# Changing a minibinder at an aromatic site on a methyltransferase domain

A tryptophan on a loop of the target, a methyltransferase domain-containing protein from Flavobacteriaceae, lies where a helix, a strand and a loop of a 74-residue minibinder come together. Nearby, the target offers more aromatic rings, a helix rich in leucine and phenylalanine, and a polar border.

Target sequence: MDFSVRSRELELMDNPDMGFDTLSDAYADINRCNRLLGGESITINAVWNLVKLDIKKSYTILDMGCGDGTMLRKLSTFLSEKGVSHSMTGIDLRDDVLHIASQKSLDFSNIEFMKVDILKADSSLSCDILINTLTMHHFEEERIDAFLNKFVSLAKVGVVINDLQRSRLAYSLFQVFGFFFIKTDLAKYDGLVSISKGFRKHELIALSKKIPSVMHEIKWKWAFRYVWVMKFNRQTN

Starting binder sequence: MLGLSEEEQEALVKETERLFKKLFPGITVRIEEAEEMVIEEDEEINEVTVRAKPNSEEFFQFYLLLRRGDIKAQ

Predicted complex (target, then binder):
């Protein structure tokens, strides 16, 4: 496999005819893998570093590509434990996934879910912090700039992107890891596809240079992640 | 931090290198001490540099993945 460029291979989960139980099981596998490899903590810590600068403020948080809501529920629990007032909106393109998110989030009155194409979103979805976890690698190469510009237009405090490194080593280790921790063949296949769609640091740096109006921080995090934080000063859009 | 002694940290590093070389015999691995964990891959020279605190939980998780891979290859 050529890891010098991002793969254009379709994931099996892109099939709109997937049954509810199959989709729910696949998300459970993805969430388990993300949790066990520390992926939830990466986003939580990055958000905390933005919020701890003014903990008395009430924060609105938008999760673009929220899936079944796991990241939002974990983040909400963390912020509540820190005494930070917040409300959250999860957006995704799939009604079936958002139904799962709503069912799993019945105990979280501060989280709502909406079917929204972020590229068509207007200022009604403006937020303090936008998070994007394991989602940007799904974007077509030609559209990434449009997504990033939309993120910047909606967020007032910061953007937190947490996604996969395109790594041959990660690919090889996931073949082993998937055998031990992934229950569904769908998630095993899509996990490998996702790594091949991931990013290299120089690609993220090049994208960041197209948005000079904000401060960028791009760091590698175990397990084979890049966390990209955009921090806004009061002079940015 | 795991609370490992210096001797235990050295042993963990050596075992991690051994497992890596066994699983990826065509790749040169270097493990260097650093405050924050980073794994750098140089595909041109087929080299991997792991920078980490050997006493960190992240480095231990990397070791555990290699150990599980070795068990499976048996």
């Amino acid at each position: 496999m050529d890891f010098s460029v991002r793969s254009r291979e379709l994931e099996l989960m892109d099939n709109p005819d997937m049954g509810f139980d199959t989709l729910s099981d696949a998300y459970a596998d993805i969430n388990r893998c993300n949790r066990l490899l520390g992926g939830e903590s990466i986003t939580i810590n990055a958000v905390w570093n933005l919020v701890k600068l003014d903990i008395k403020k009430s924060y609105t948080i938008l999760d673009m590509g929220c899936g079944d809501g796991t990241m939002l529920r974990k983040l909400s629990t963390f912020l509540s434990e820190k005494g930070v007032s917040h409300s959250m909106t999860g957006i995704d393109l799939r009604d079936d996934v958002l139904h799962i998110a709503s069912q799993k989030s019945l105990d979280f009155s501060n989280i709502e879910f909406m079917k929204v194409d972020i590229l068509k979103a207007d200022s009604s979805l403006s937020c303090d912090i936008l998070i994007n976890t394991l989602t940007m690698h799904h974007f077509e190469e030609e559209r990434i700039d449009a997504f990033l510009n939309k993120f910047v237009s909606l967020a007032k405090v910061g953007v937190v992107i947490n996604d996969l490194q395109r790594s041959r080593l990660a690919y090889s280790l996931f073949q082993v890891f998937g055998f031990f921790f992934i229950k569904t063949d769908l998630a095993k296949y899509d996990g490998l596809v996702s790594i091949s769609k991931g990013f290299r640091k120089h690609e993220l740096i090049a994208l960041s240079k197209k948005i000079p109006s904000v401060m960028h921080e791009i760091k590698w995090k175990w397990a084979f992640r890049y966390v990209w934080v955009m921090k806004f000063n009061r002079q940015t859009n | 931090m795991l609370g490992l002694s210096e001797e235990e940290q050295e042993a963990l590093v050596k075992e991690t290198e051994r497992l890596f070389k066994k699983l990826f015999p065509g790749i040169t691995v270097r493990i260097e001490e650093a405050e924050e964990m980073v794994i750098e891959e140089d595909e041109e020279i087929n080299e991997v540099t792991v920078r980490a605190k050997p006493n960190s939980e992240e480095f231990f998780q990397f070791y555990l993945l290699l150990r599980r891979g070795d068990i499976k290859a048996q």

All structures and binding outcomes described here are computed predictions, not measurements.

The tryptophan is the target's Trp222. In the starting design it meets the binder's Met37 in a loop, Ile39 in the second strand, and Glu58, Gln61, Phe62 and Leu65 in the second helix. Each step makes one change to the working design, meaning the best design so far, and is judged against it.

## Step 1: F20W

What happens when Phe20, in the binder's first helix, becomes tryptophan?

Predicted affinity falls, and the starting design stays. Both side chains rest against the target's Leu169, so the larger ring finds no new partner. It may fit less comfortably, though the contacts alone do not explain the loss.

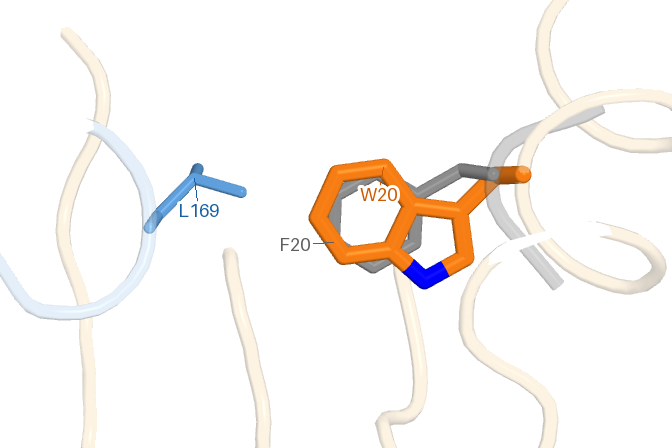
F20W beside the target's Leu169, with the old side chain in gray, the new one in orange and the target's residues in blue. Here and below, any dashes link polar atoms that lie close in one sampled model; the text goes by what most predictions agree on, which may be fewer bonds.

## Step 2: F62E

How does glutamate fare in place of Phe62 in the binder's second helix?

The change is predicted to be strongly deleterious and is dropped. Phe62 lies against the target's Trp222. Glutamate keeps that contact, hydrogen-bonds to the same residue and reaches the target's Phe224. Elsewhere, the binder's Glu41 and Glu43 gain polar links to the target's Arg168, while its Ile39 loses touch with Trp222. The new bonds probably cannot repay the cost of drawing a charge out of water and into an aromatic cluster.

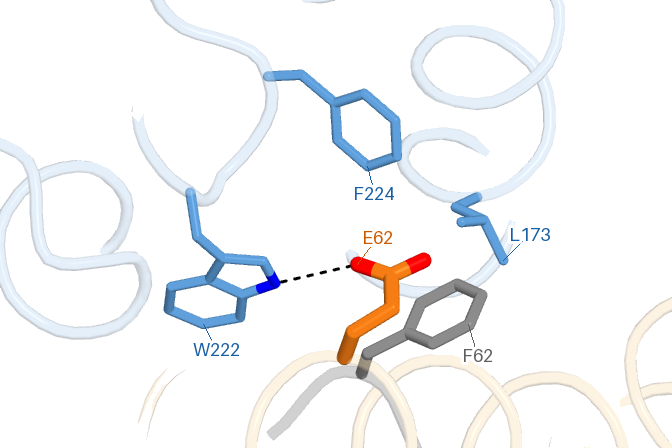
F62E with the target's Leu173, Trp222 and Phe224.

## Step 3: M37Y

What does tyrosine do in place of the binder's loop residue Met37?

Predicted affinity is far lower, so methionine stays. Either residue touches the target's Trp220 and Trp222. The variant even adds a hydrogen bond from binder Glu41 to the backbone of target Arg168, and contact between binder Leu65 and target Phe181. These contacts leave the loss unexplained, but a broad, rigid ring may fit poorly where a flexible chain can adapt.

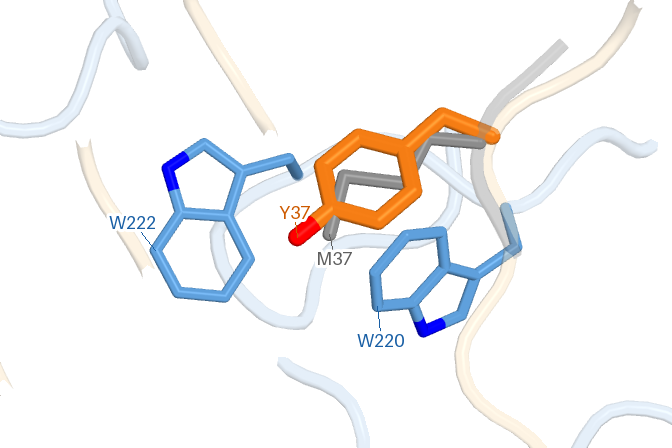
M37Y with the target's Trp220 and Trp222.

## Step 4: E41R

Suppose Glu41, in the binder's second strand, becomes arginine. What follows?

Predicted affinity falls sharply, and the change is discarded. Glutamate sits against the target's Ser167, hydrogen-bonding to it and to the backbone of Leu169. With arginine, the binder cannot be placed reliably, so its contacts are unknown. A plausible cause is that a hydrogen-bond acceptor gives way to a longer, positively charged donor, close to the target's Arg168.

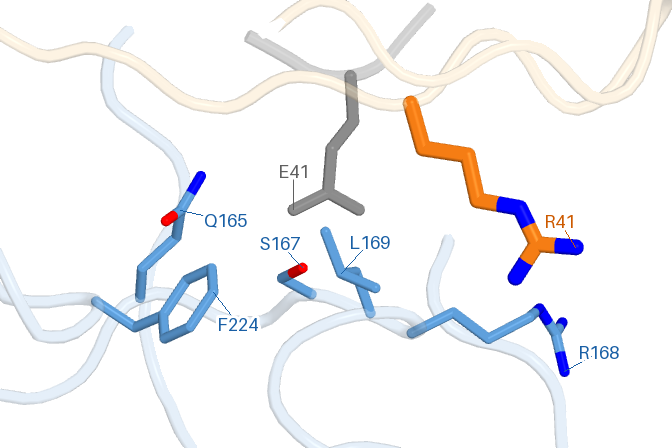
E41R with the target's Gln165, Ser167, Arg168, Leu169 and Phe224.

## Step 5: L65I

How does the design respond when Leu65, in the binder's second helix, becomes its isomer isoleucine?

This swap is predicted to be very harmful, and leucine remains. Leu65 touches both Phe177 and Trp222 of the target, whereas the variant yields no trustworthy arrangement of the complex. Isoleucine branches nearer the backbone and favors helices less, so side-chain shape may matter here as well as hydrophobicity.

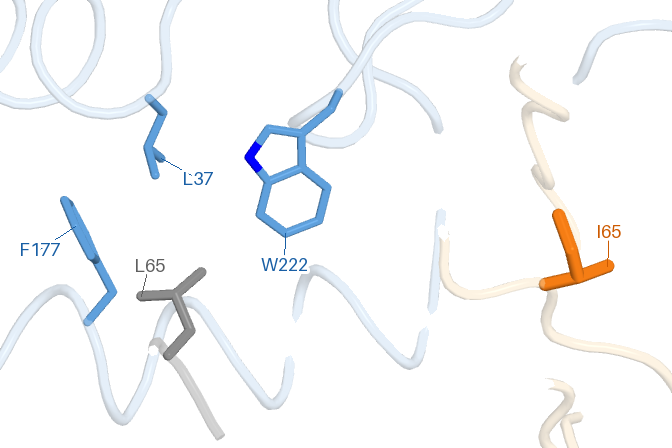
L65I laid onto the earlier design's pose, with the target's Leu37, Phe177 and Trp222.

## Step 6: E41Y

What is the effect of an uncharged tyrosine in place of the binder's Glu41?

It is predicted to be highly deleterious, so glutamate is kept. As with arginine, the modelled complex is too uncertain to interpret. Both replacements are bulkier and lack the carboxylate, which suggests that glutamate's hydrogen bonding around the target's Ser167 is hard to reproduce.

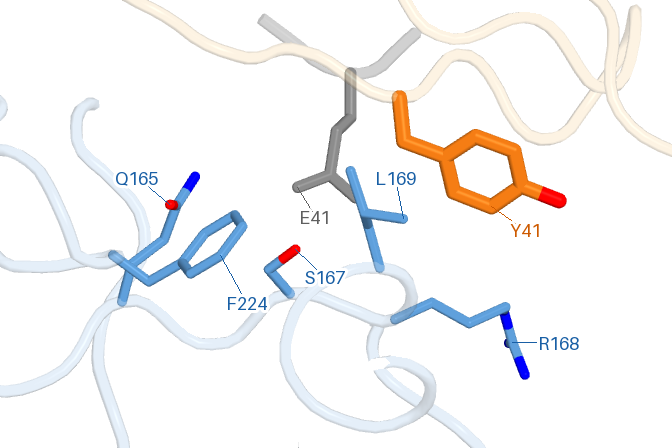
E41Y with the target's Gln165, Ser167, Arg168, Leu169 and Phe224.

## Step 7: K72I

Lys72 lies toward the end of the binder's second helix. What if it becomes isoleucine?

Predicted affinity rises, and K72I enters the working design. Lysine touches only the target's Phe179, while isoleucine nestles against Val176, Phe179 and Phe180. The binder's Phe62 also gains contact with the target's Leu173.

Meanwhile, binder Glu36 loses its salt bridge to target Lys219, and binder Glu41 its hydrogen bond to the backbone of target Leu169. Covering this hydrophobic patch with a nonpolar side chain appears to outweigh those losses.

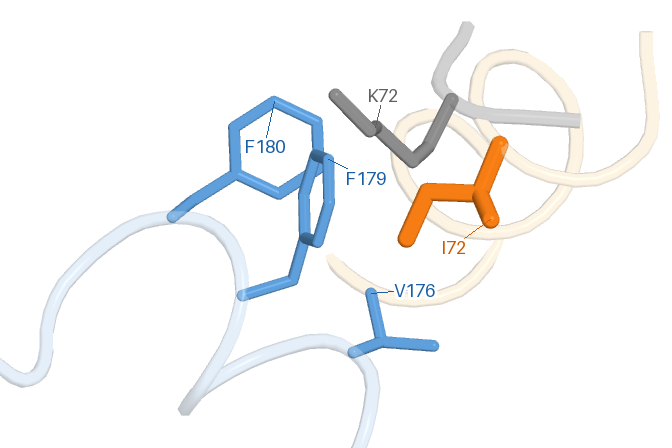
K72I with the target's Val176, Phe179 and Phe180.

## Step 8: R68L

One turn back along the same binder helix, what comes of replacing Arg68 with leucine?

The change is predicted to be beneficial, making the working design R68L+K72I. Both residues lie against the target's Phe180 and Phe181, so the gain involves no new partners. Leucine probably suits the existing ones better, offering a compact hydrocarbon surface with no charge that needs water around it.

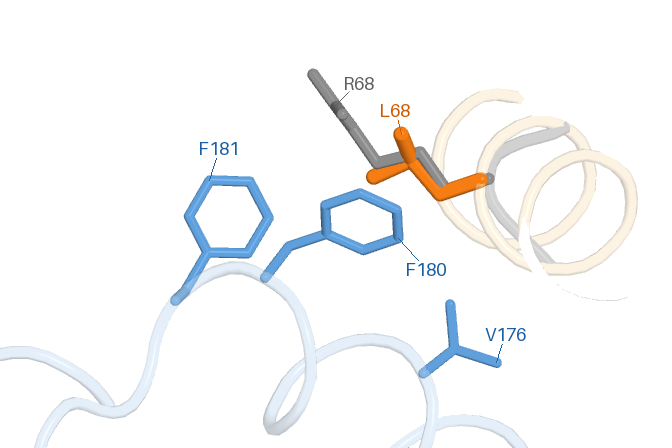
R68L with the target's Val176, Phe180 and Phe181.

## Step 9: I39N

How does asparagine compare with Ile39 in the binder's second strand?

Predicted affinity is lower, and isoleucine stays. Ile39 contacts the target's Trp220, Trp222 and Phe224. Asparagine gives up Trp222 but forms hydrogen bonds with the target's Gln165. The binder's Glu41 loses its own bond to Gln165 and settles against target Ser167, and both it and binder Val48 part from target Leu169. The new polar bonds seem to displace an existing one while sacrificing hydrophobic contact.

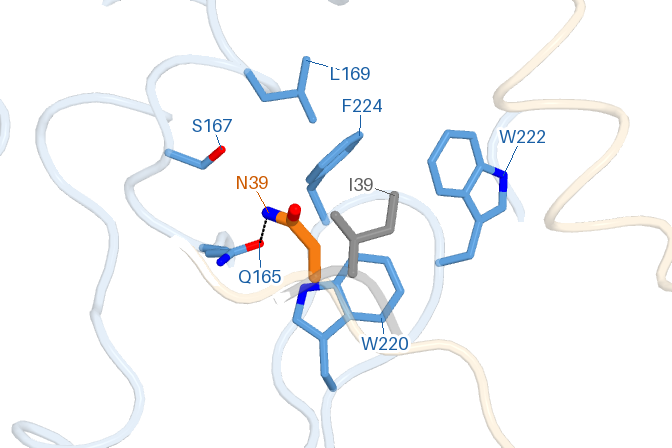
I39N with target residues including Gln165, Trp220, Trp222 and Phe224.

## Step 10: M37L

What happens if the binder's Met37 becomes leucine?

The result is predicted to be neutral, and the working design keeps methionine. Leucine meets the same target residues, Trp220 and Trp222. Set beside M37Y, this suggests that the loop position accepts a medium-sized aliphatic chain more readily than a large ring.

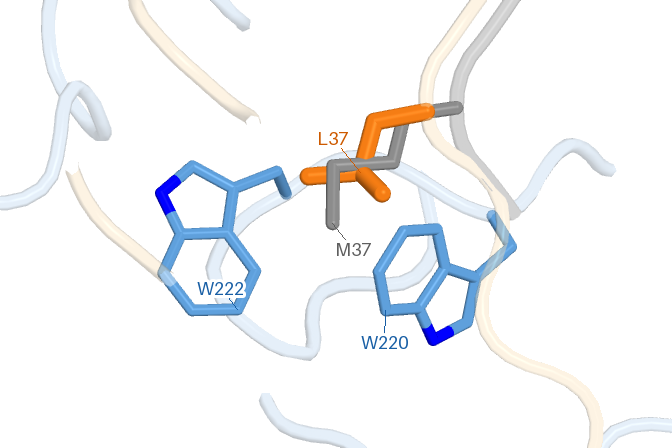
M37L with the target's Trp220 and Trp222.

## Step 11: V38F

In the binder's second strand, what does enlarging Val38 to phenylalanine do?

Predicted affinity is about the same, so valine remains. Each residue leans on the target's Trp220, and the ring reaches nothing further. The position seems to have room for extra bulk but little extra target surface to cover.

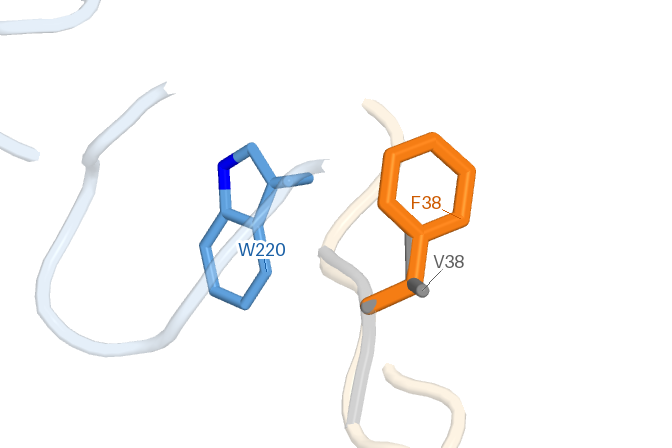
V38F with the target's Trp220.

## Step 12: L65Y

How does tyrosine perform in place of the binder's Leu65?

It is predicted to be harmful and is not adopted. In the working design, Leu65 touches the target's Leu173, Phe177 and Trp222. Tyrosine keeps the aromatic partners but trades Leu173 for the target's Leu37. The binder's Glu41 and Val48 also lose contact with target Leu169, hinting that the longer side chain shifts how the binder sits.

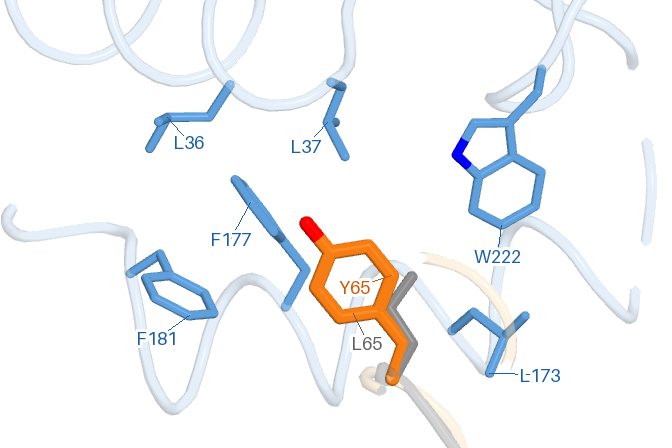
L65Y with the target's Leu36, Leu37, Leu173, Phe177, Phe181 and Trp222.

## Step 13: E36Q

What follows from removing the charge of the binder's loop residue Glu36 by making it glutamine?

The change is predicted to be harmless but brings no gain, and it is left out. Glu36, without its salt bridge since step 7, only grazes the target's Lys219 and Lys221. Glutamine brushes Lys221 alone, and binder Val48 slips away from target Leu169. The charge apparently contributes little in this design.

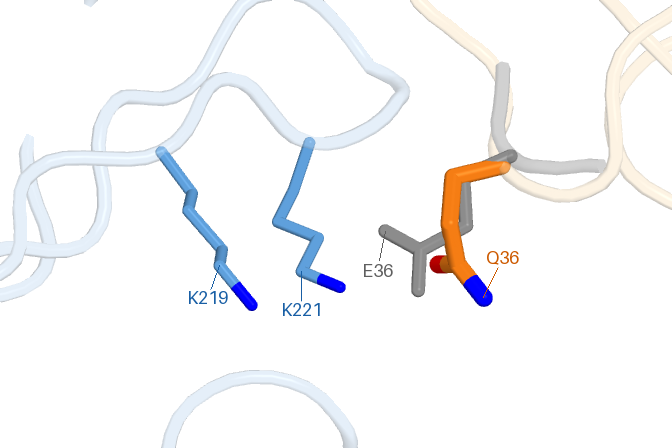
E36Q with the target's Lys219 and Lys221.

## Step 14: L65W

What if the binder's Leu65 becomes tryptophan?

Predicted affinity falls, so leucine holds its place. Tryptophan retains the target's Phe177 and Trp222 and adds its Leu37 and Phe181, but loses Leu173. As with tyrosine, binder Glu41 and Val48 separate from target Leu169. Taken together, isoleucine, tyrosine and tryptophan point to a space suited to leucine's size and shape, where wider reach does not mean better fit.

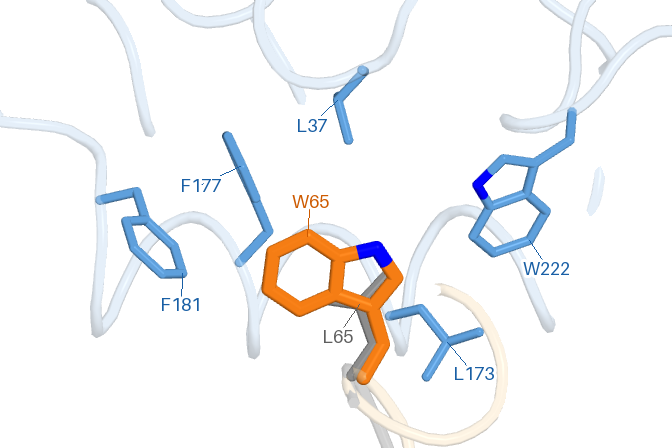
L65W with the target's Leu37, Leu173, Phe177, Phe181 and Trp222.

## Step 15: V48I

Val48 sits in the binder's third strand. How does isoleucine fare there?

Predicted affinity holds roughly steady, and valine is retained. Valine rests against the target's Leu169, whereas isoleucine only skims it, and binder Glu41 loses its contact with that leucine too. These contacts therefore seem minor, and their loss is unlikely to be the whole explanation for steps 9, 12 and 14.

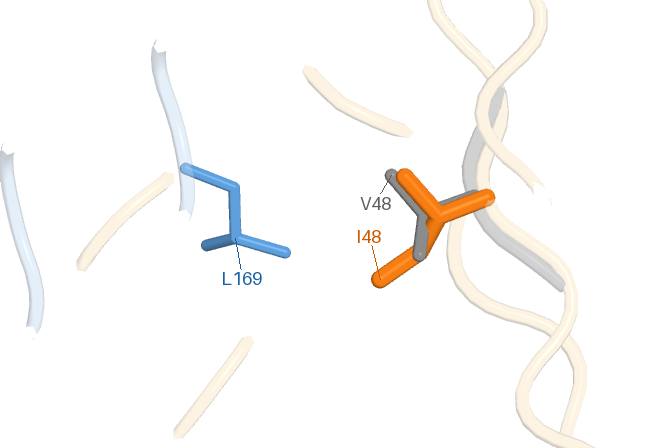
V48I with the target's Leu169.

## Step 16: F62Y

What does adding a hydroxyl to the binder's Phe62, making it tyrosine, do?

This change is predicted to be neutral and is not carried forward. Both rings contact the target's Leu173 and Trp222, although binder Val48 loses touch with target Leu169 in the variant. The contrast with F62E suggests that some polarity is tolerated when the side chain stays aromatic and uncharged.

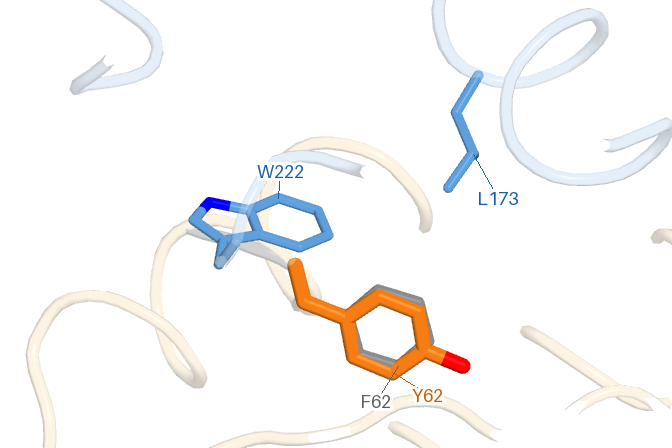
F62Y with the target's Leu173 and Trp222.

## Step 17: T28S

In the binder's first strand, what is the effect of trimming Thr28 to serine?

Predicted affinity is essentially unchanged, and threonine stays. Neither residue makes lasting contact with the target, so the missing methyl group presumably matters little to the interface.

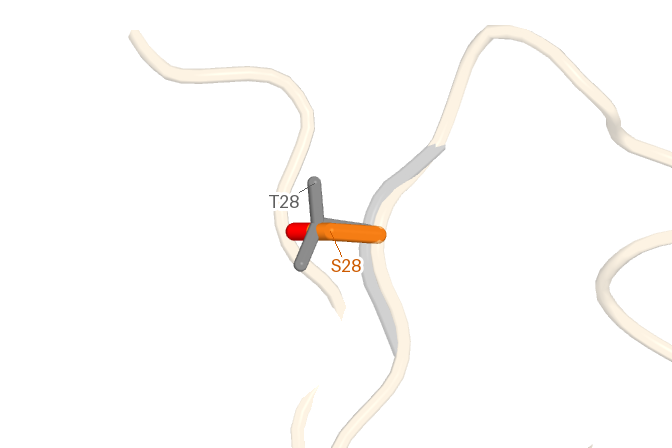
T28S, with no target residue near enough to be drawn.

## Step 18: I71L

How does leucine compare with Ile71 in the binder's second helix?

The swap is predicted to be neutral, leaving the working design as it is. Isoleucine makes only glancing contact with the target's Phe180, and leucine has no consistent target partner. Exchanging these isomers seems to matter far less at the fringe than at binder position 65, within the interface.

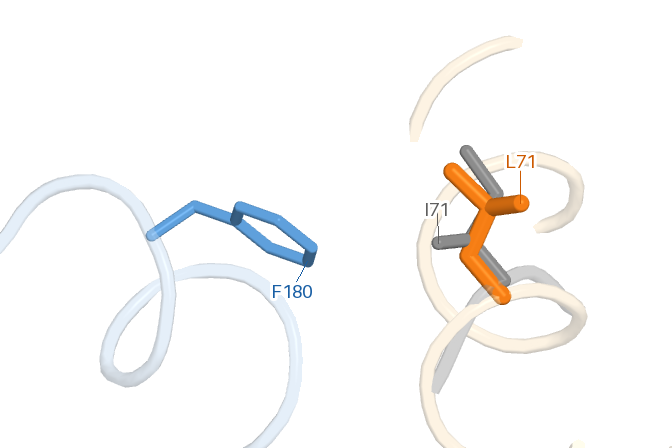
I71L with the target's Phe180.

## The resulting design: R68L+K72I

The best design overall is R68L+K72I. Its predicted affinity is far higher than that of the starting design, and its interface is modelled with confidence.

Final binder sequence: MLGLSEEEQEALVKETERLFKKLFPGITVRIEEAEEMVIEEDEEINEVTVRAKPNSEEFFQFYLLLRLGDIIAQ

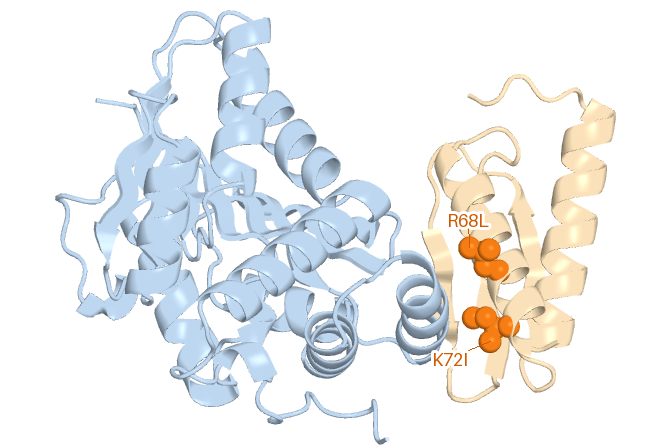
The whole final complex, with the target in pale blue, the binder in pale orange and the side chains changed by R68L+K72I as orange spheres.

## What this target wants from a binder

The predictions favor a hydrophobic face on the binder's second helix. Leu68 and Ile72 together cover the target's Val176, Phe179, Phe180 and Phe181, and each is preferred to the positively charged residue it replaces. Around the target's Trp220 and Trp222, they favor a binder with methionine or leucine at 37, hydrophobic isoleucine at 39, an aromatic ring at 62 and, of the residues tried, leucine at 65.

At the polar border, the predictions favor the binder's Glu41, which hydrogen-bonds to the target's Gln165 and Ser167 in the final design. Binder Gln61 hydrogen-bonds to target Trp222, and binder Glu43 forms a salt bridge with target Arg200, but no step tests either. Binder positions 28, 36, 38, 48 and 71 tolerate the changes tried without predicted gain.

The predictions argue against giving the binder a negative charge at 62, a polar amide at 39, arginine or tyrosine at 41, isoleucine at 65, or bulkier aromatic side chains at 20, 37 and 65. Across these steps, matching the shape and polarity of the local target surface is a better guide to predicted affinity than adding contacts.